The target is a response regulatory domain-containing protein from Pseudomonadota.

Target sequence: MQHFLLIDDDETFSSLLQRRFKSQGLILDYVANEVSLSAYSGQPQGIILDLNLGNNSGLQLLPALRHRFPHAKIIVLTGYASISTAVSAVKLGAWQYLPKPAGVETILQAFNNQSETNAHTETAPPDTMPSLQRLKWEHIQFVLQQHDGNISATARALNMHRRTLQRILAKYPAKR

Starting binder sequence: DDDDDDDEEERERNIEEMYQLLDELGKAAEEGNEKDFEKIVKKLEKILKIINNYYYIQFVFYVTQFLLRKLLQ

Co-folded model of the target and the binder:
Amino acid sequence: MQHFLLIDDDETFSSLLQRRFKSQGLILDYVANEVSLSAYSGQPQGIILDLNLGNNSGLQLLPALRHRFPHAKIIVLTGYASISTAVSAVKLGAWQYLPKPAGVETILQAFNNQSETNAHTETAPPDTMPSLQRLKWEHIQFVLQQHDGNISATARALNMHRRTLQRILAKYPAKR
Amino acid sequence: DDDDDDDEEERERNIEEMYQLLDELGKAAEEGNEKDFEKIVKKLEKILKIINNYYYIQFVFYVTQFLLRKLLQ
């Protein structure tokens, strides 16, 4: 997946995200409103939709975006206080939802149908939901990877003592 | 630092409460209890504001999505 469209009226966030996509060799087109969206002529493989588009709810755009771009995966971004709104977005066919702010790696992982962790263990059945314990382990592995395996940095990022993290990692060894 | 020990312990307690709420959310999803599911989502929104940590917010969003799909099946 190389070509993306961002729909977000926050120019500061959008400019930062475009620069980060470009630094990773990815194309991120940007529209700030419905008028610019109507004029947009690209064929993105992924769409990043902010649910708060000024006076209009991004939820109202979801059905039209799914119709116009039936092969694109749509990820919605929202503030953490709006999980209920994100639930509505999934009911309307969004691929995933993420809290703002979202980094490039987190967004790309969401498009690739991966959890927040990039590690998939062989013990997880692909056809069923993983247990909360496995999802917690995968999440911790993802954060560990973001910090290049540095236990102390990971513990700080997760708001826990290093020893607490070490204890958790000892209970859930990686399976191959 | 020693001055941060009490704050760090409180953060760990809040994180444990978050995990407990996610377990309760899973139970509500298995039971098909949409009313309880929504109540627990609201509690999660509140605890995430207190935790104020991007990684835990992302995790709750992912877990909530998995459980929502189960509830809606």

All structures here are computed, and every statement about affinity is a prediction from the modeled interface, not a measurement.

The variant Gln20→Met/Tyr56→His has higher predicted affinity than the starting design. Binder position 20 makes no steady contact with the target as either residue. Tyr56 packs against target His139 and Leu158 and hydrogen-bonds to the Leu158 backbone. The smaller histidine gives up His139 but keeps both interactions with Leu158, while binder Ile15 gains a contact with target Asn159. A compact polar ring may fit better here, although the two replacements are not separated. Both are carried forward, and this variant becomes the current lead.

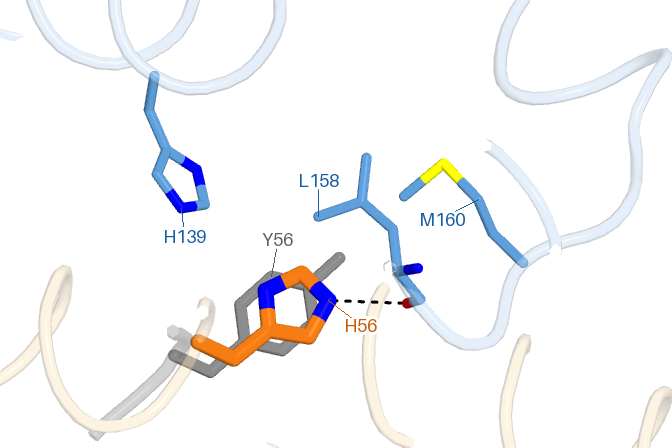
Tyr56→His beside target His139, Leu158 and Met160, with the old side chain in gray, the new one in orange and target residues in blue. Throughout, dashed lines are the polar contacts of just the one model drawn; the discussion ignores those that don't recur across predictions.

Phe59→Glu lowers predicted affinity. In the binder's third helix, Phe59 lies against Leu135, Lys136 and His139 of a target helix, whereas glutamate reaches only His139. No salt bridge to Lys136 forms, and the site appears to need a broad nonpolar surface more than a complementary charge. Phe59 is retained.

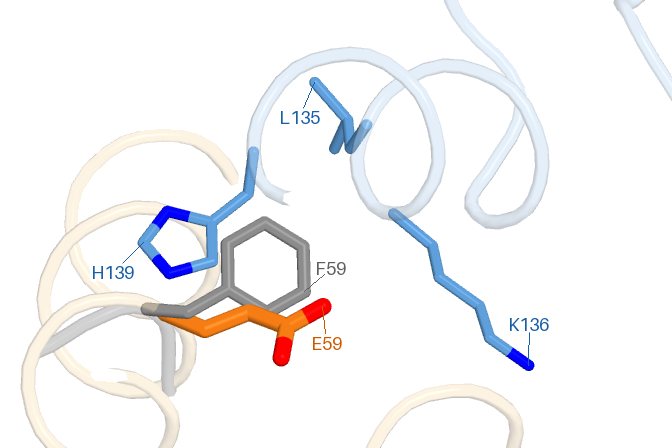
Phe59→Glu with target Leu135, Lys136 and His139.

With Glu12→Thr/Asn53→Glu, predicted affinity is much lower. Glu12, in the binder's first helix, packs on target His161 and Thr164 and hydrogen-bonds to the latter; threonine only grazes Asn159. In the loop before the third helix, Asn53 hydrogen-bonds to the backbone of target Ala157, a bond that glutamate loses. A carboxylate cannot donate a hydrogen bond as an amide can, which may contribute, but the pair does not isolate either replacement. Neither is kept.

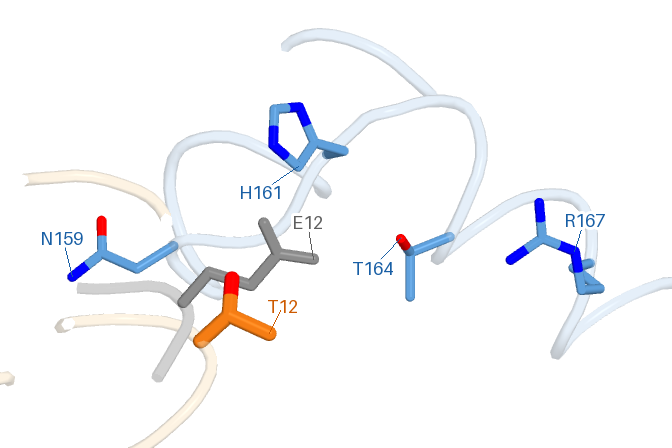
Glu12→Thr with target Asn159, His161, Thr164 and Arg167.

Glu34→Arg/Leu44→Asp, both in the binder's second helix, gives far lower predicted affinity than the current lead. Arginine removes the Glu34 salt bridge to target Lys91 and finds no steady partner. Leu44 scarcely reaches target Ile83, while aspartate packs against it, setting a charge beside a nonpolar side chain. The binder also shifts on the target, and its first helix loses contacts with target Asn159, His161 and Thr164. Either replacement could be responsible, and both are dropped.

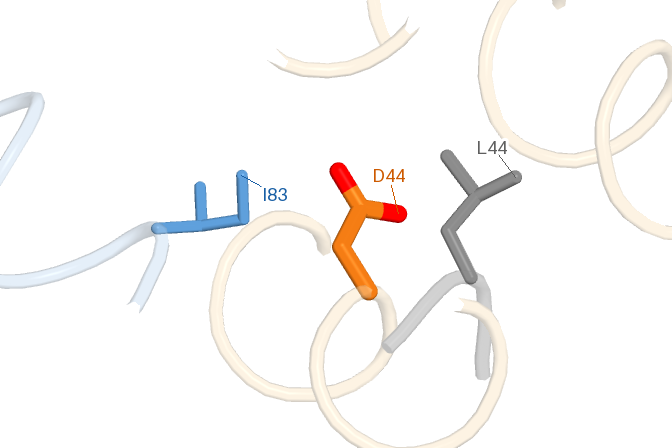
Leu44→Asp with target Ile83.

Predicted affinity is much lower for Glu45→Trp. Glu45, in the binder's second helix, packs on target Ile83 and hydrogen-bonds to both the backbone and side chain of Ser84. Tryptophan spreads over target Tyr80 through Ile83 and bonds to the Ala81 backbone, but loses the Ser84 bonds. Binder Leu48 and Phe61 also lose contacts nearby. The wider footprint apparently does not make up for the lost polar anchor, and the lead is unchanged.

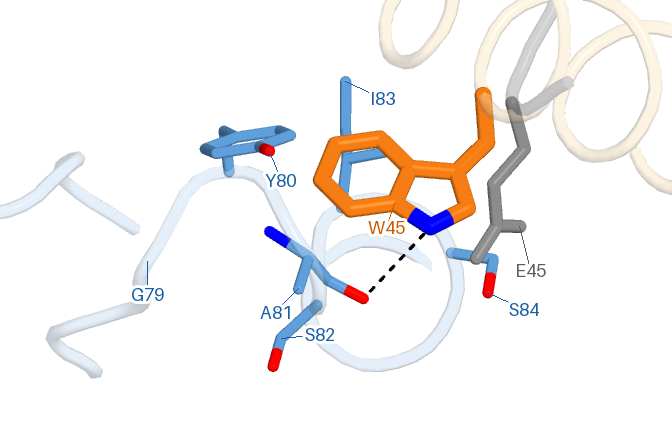
Glu45→Trp with target Gly79, Tyr80, Ala81, Ser82, Ile83 and Ser84.

Arg11→Phe likewise yields much lower predicted affinity. Arg11, in the binder's first helix, rests against target Asn159. The variant cannot be placed reliably on the target, so its contacts offer no explanation. A rigid aromatic ring may suit this polar neighbor less well than a flexible, charged chain. Arg11 stays.

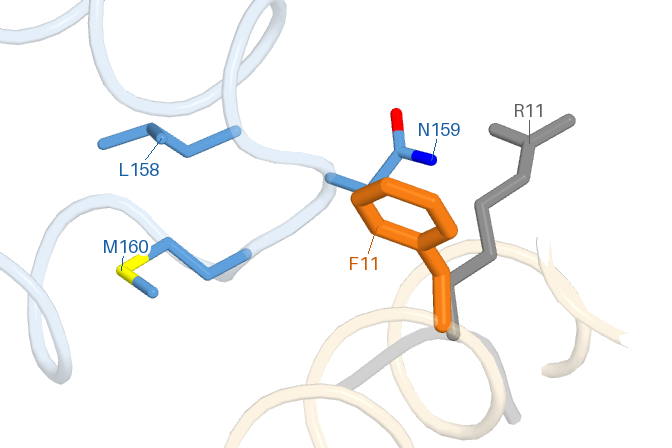
Arg11→Phe, overlaid on the current lead's pose, with target Leu158, Asn159 and Met160.

For Phe59→Asp, predicted affinity is lower. Like glutamate, aspartate holds on to target His139 and loses Leu135 and Lys136. Binder Leu22 picks up a contact with Lys136, apparently without making up the difference. Two acids of different length behave alike, which points to the loss of the ring's packing. The replacement is not adopted.

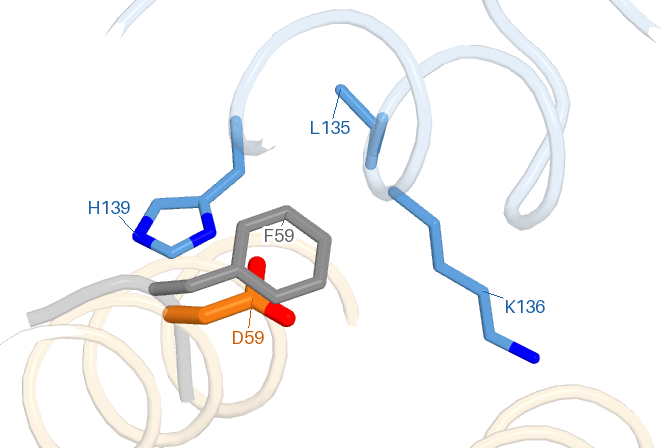
Phe59→Asp with target Leu135, Lys136 and His139.

Glu45→Asp raises predicted affinity. The shorter side chain preserves the packing on target Ile83 and the hydrogen bonds to Ser84, and adds a bond to the Ile83 backbone and a contact with Ser82. Binder Val41 now also touches Ser84. These target residues lie at the start of a helix, where free backbone NH groups make good partners for a carboxylate, and aspartate plausibly caps them more snugly. This variant becomes the current lead.

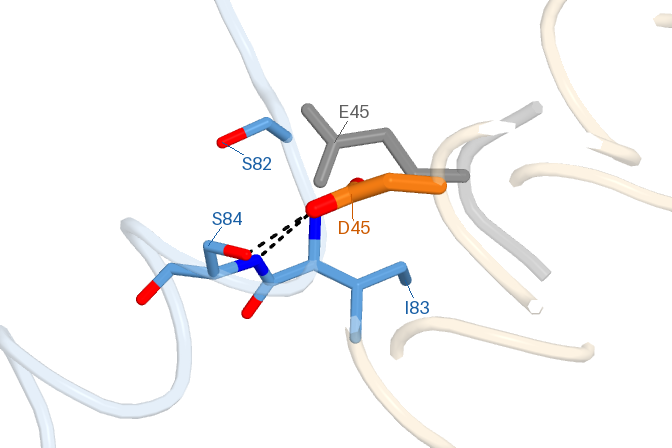
Glu45→Asp with target Ser82, Ile83 and Ser84.

Leu48→Met leaves predicted affinity essentially unchanged. Leu48, in the binder's second helix, packs on target Ile83, whereas methionine has no steady target contact. Elsewhere, binder Tyr62 gains a hydrogen bond to target Thr117. The Leu48 contact may be minor, or the new bond may offset its loss. The lead keeps leucine.

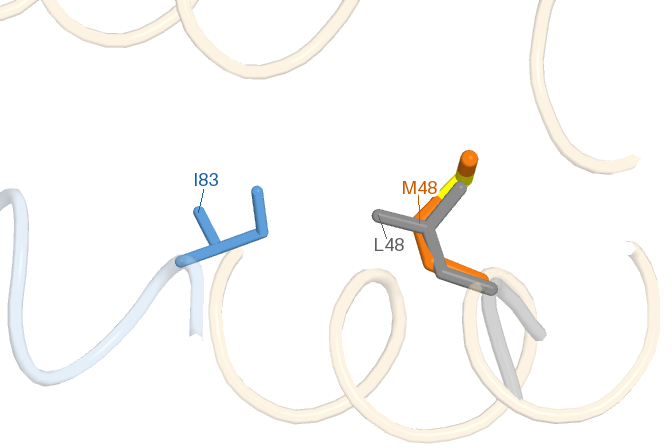
Leu48→Met with target Ile83.

The pair Ile51→Leu/Thr64→Ala has lower predicted affinity. Binder position 51 only brushes target Asn159 with either side chain. Thr64, in the third helix, packs on target Ile83, which alanine barely reaches, and binder Phe61 loses contact with target Ala81 and Ala86. Looser packing around Ile83 is a plausible cause, though an effect of Leu51 cannot be excluded. Neither replacement is carried forward.

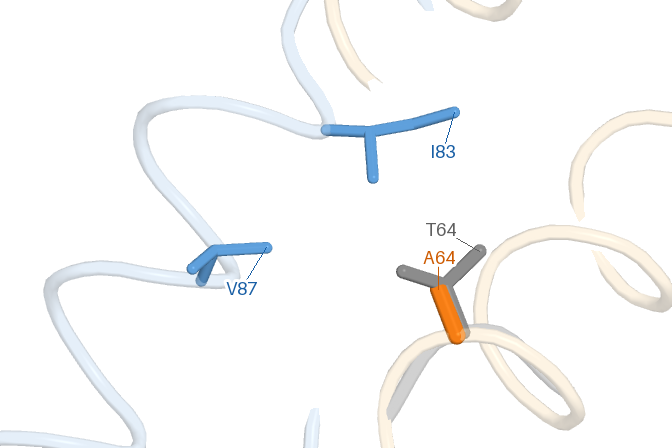
Thr64→Ala with target Ile83 and Val87.

Phe59→Leu/Thr64→Asn lowers predicted affinity sharply. Although nonpolar, leucine contacts only target His139, losing Leu135 and Lys136 just as the acids do. Asparagine still packs on target Ile83 but offers a polar amide in place of threonine's branched, methyl-bearing side chain. Binder Tyr55 also loses its hydrogen bond to target His147. The result is consistent with a need for aromatic reach at position 59, but the share of each replacement is unknown. The current lead stands.

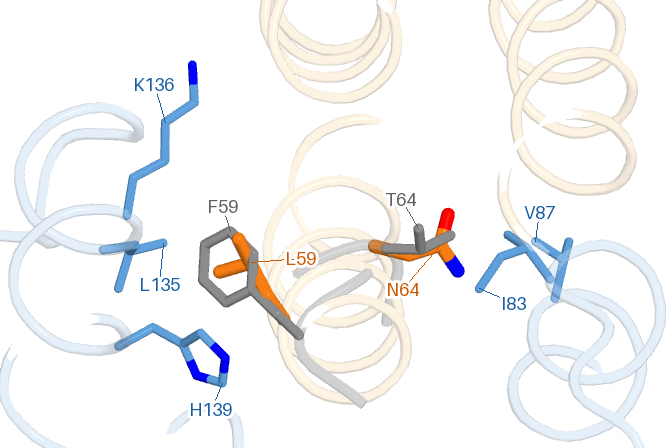
Phe59→Leu/Thr64→Asn with target Ile83, Val87, Leu135, Lys136 and His139.

With Asn53→Arg/Phe61→Tyr, predicted affinity is far lower. Arginine trades the hydrogen bond to the target Ala157 backbone for packing on Asn159. Phe61, in the binder's third helix, sits among target Ala81, Ser82, Ile83, Ala86, Tyr97 and Pro99. Tyrosine keeps most of these and bonds to the Ser82 backbone, but loses Ala86. Its hydroxyl may crowd a largely nonpolar pocket. Alternatively, the Ala157 bond may matter, since both variants that replace Asn53 lose it and fare poorly. Both replacements are discarded.

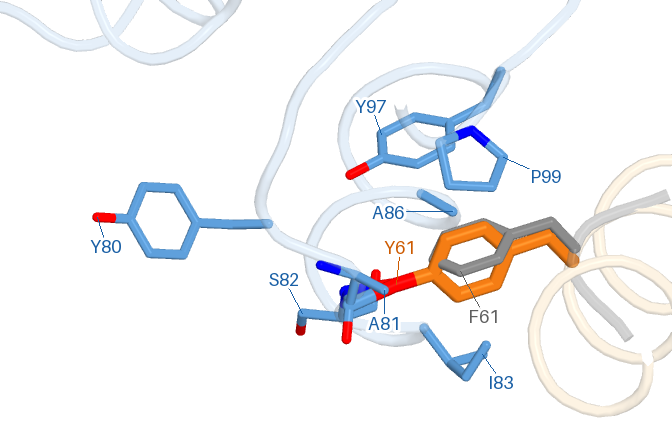
Phe61→Tyr with target Tyr80, Ala81, Ser82, Ile83, Ala86, Tyr97 and Pro99.

Glu12→Leu makes little difference to predicted affinity. Leucine cannot form the hydrogen bond to target Thr164, but it maintains packing on His161 and adds Met160, while binder Asp23 gains a salt bridge to target Lys136. The Thr164 bond thus appears dispensable, hinting that Asn53→Glu was the costlier half of Glu12→Thr/Asn53→Glu. The lead retains Glu12.

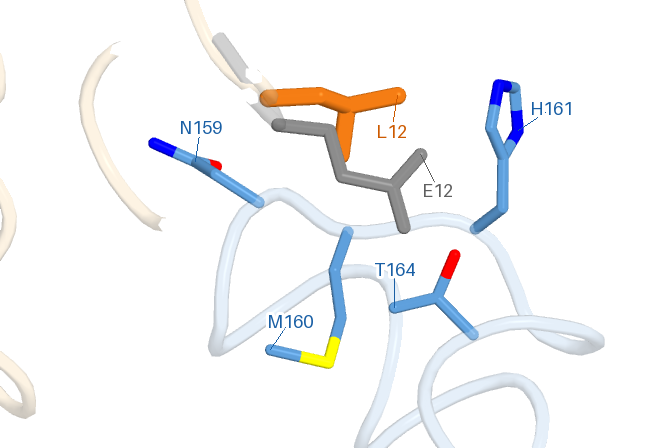
Glu12→Leu with target Asn159, Met160, His161 and Thr164.

Predicted affinity is higher with Phe61→Leu. Leucine keeps target Ile83, Tyr97 and Pro99 and relinquishes Ala81, Ser82 and Ala86. Along the same binder helix, Tyr54 gains packing on target Pro99, Gln58 a hydrogen bond to His139 and Phe59 packing on Leu132, although Tyr55 loses its bond to His147. The smaller side chain may let the helix settle more favorably, so that fewer contacts at one position give a better fit overall. This variant becomes the current lead.

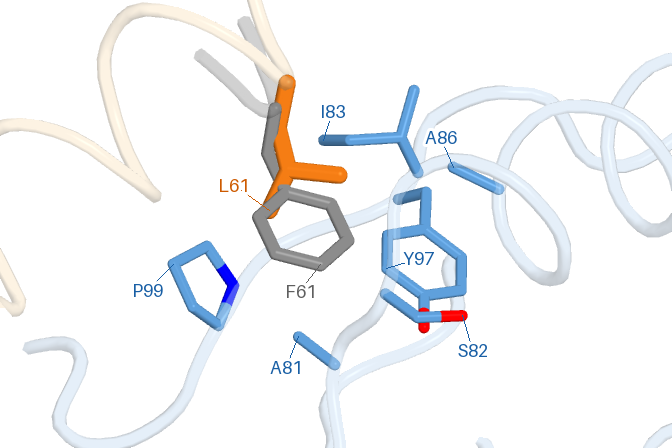
Phe61→Leu with target Ala81, Ser82, Ile83, Ala86, Tyr97 and Pro99.

Glu12→Ser/Leu61→Ile has about the same predicted affinity as the current lead. Serine loses the hydrogen bonds to target Thr164 and the His161 backbone, remaining only in slight contact with His161. Isoleucine packs on target Ile83, Tyr97 and Pro99, as leucine does. Unless opposing effects cancel, position 12 is permissive and position 61 accepts either branched aliphatic residue. Neither replacement is taken up.

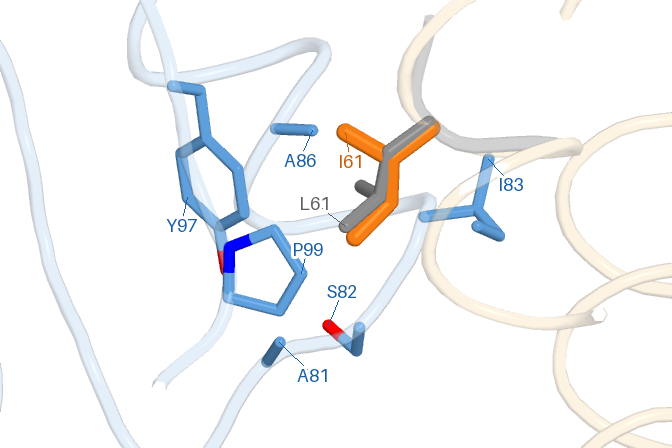
Leu61→Ile with target Ala81, Ser82, Ile83, Ala86, Tyr97 and Pro99.

Gln65→Lys results in much lower predicted affinity. Gln65, in the binder's third helix, packs on target Val90 and Tyr97 and hydrogen-bonds to the backbone of Tyr97, which lies in a strand. Lysine only skims Gln96 and Tyr97, and the contacts gained by binder Tyr54 and Gln58 disappear. A neutral amide, able both to donate and to accept hydrogen bonds, probably matches this backbone better than a long cationic chain. Gln65 is retained.

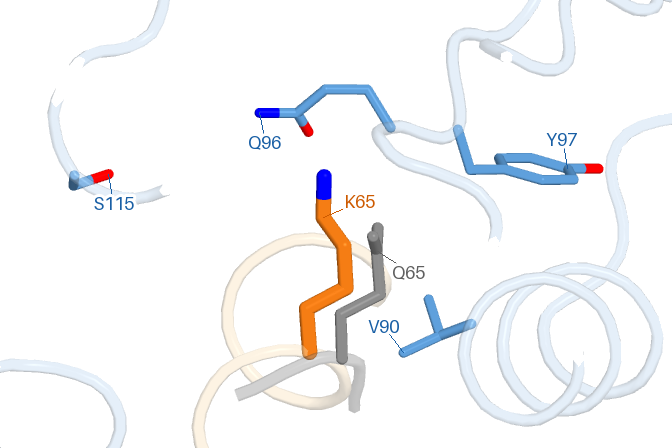
Gln65→Lys with target Val90, Gln96, Tyr97 and Ser115.

The best design overall carries Gln20→Met/Glu45→Asp/Tyr56→His/Phe61→Leu. Its predicted affinity is much higher than that of the starting design, and its interface is modeled with confidence.

Final binder sequence: DDDDDDDEEERERNIEEMYMLLDELGKAAEEGNEKDFEKIVKKLDKILKIINNYYHIQFVLYVTQFLLRKLLQ

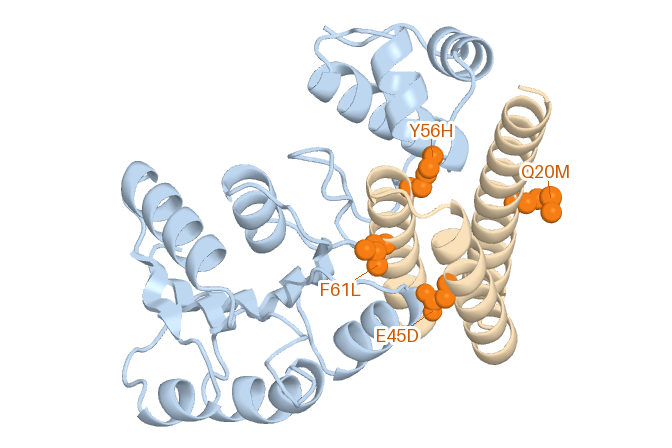
The final complex, with the target in pale blue, the binder in pale orange and side chains that differ from the start as orange spheres.

The predictions favor a binder whose third helix bridges two regions of this target. Against target Leu132, Leu135, Lys136 and His139, they favor an aromatic ring at binder position 59 and disfavor acids. Against target Ile83, Tyr97 and Pro99, they favor a medium-sized aliphatic residue at position 61, with Thr64 packing alongside. Polar anchors are best matched to the target backbone: a short acid at position 45 for Ile83 and Ser84, and glutamine at 65 for Tyr97. Evidence from paired replacements also supports Asn53 for target Ala157, His56 for Leu158 and Glu34 opposite Lys91. Binder positions 12 and 48 allow some variation. The predictions argue against tryptophan at 45, lysine at 65, phenylalanine in place of Arg11 and, less certainly, charged residues at 44 or 53.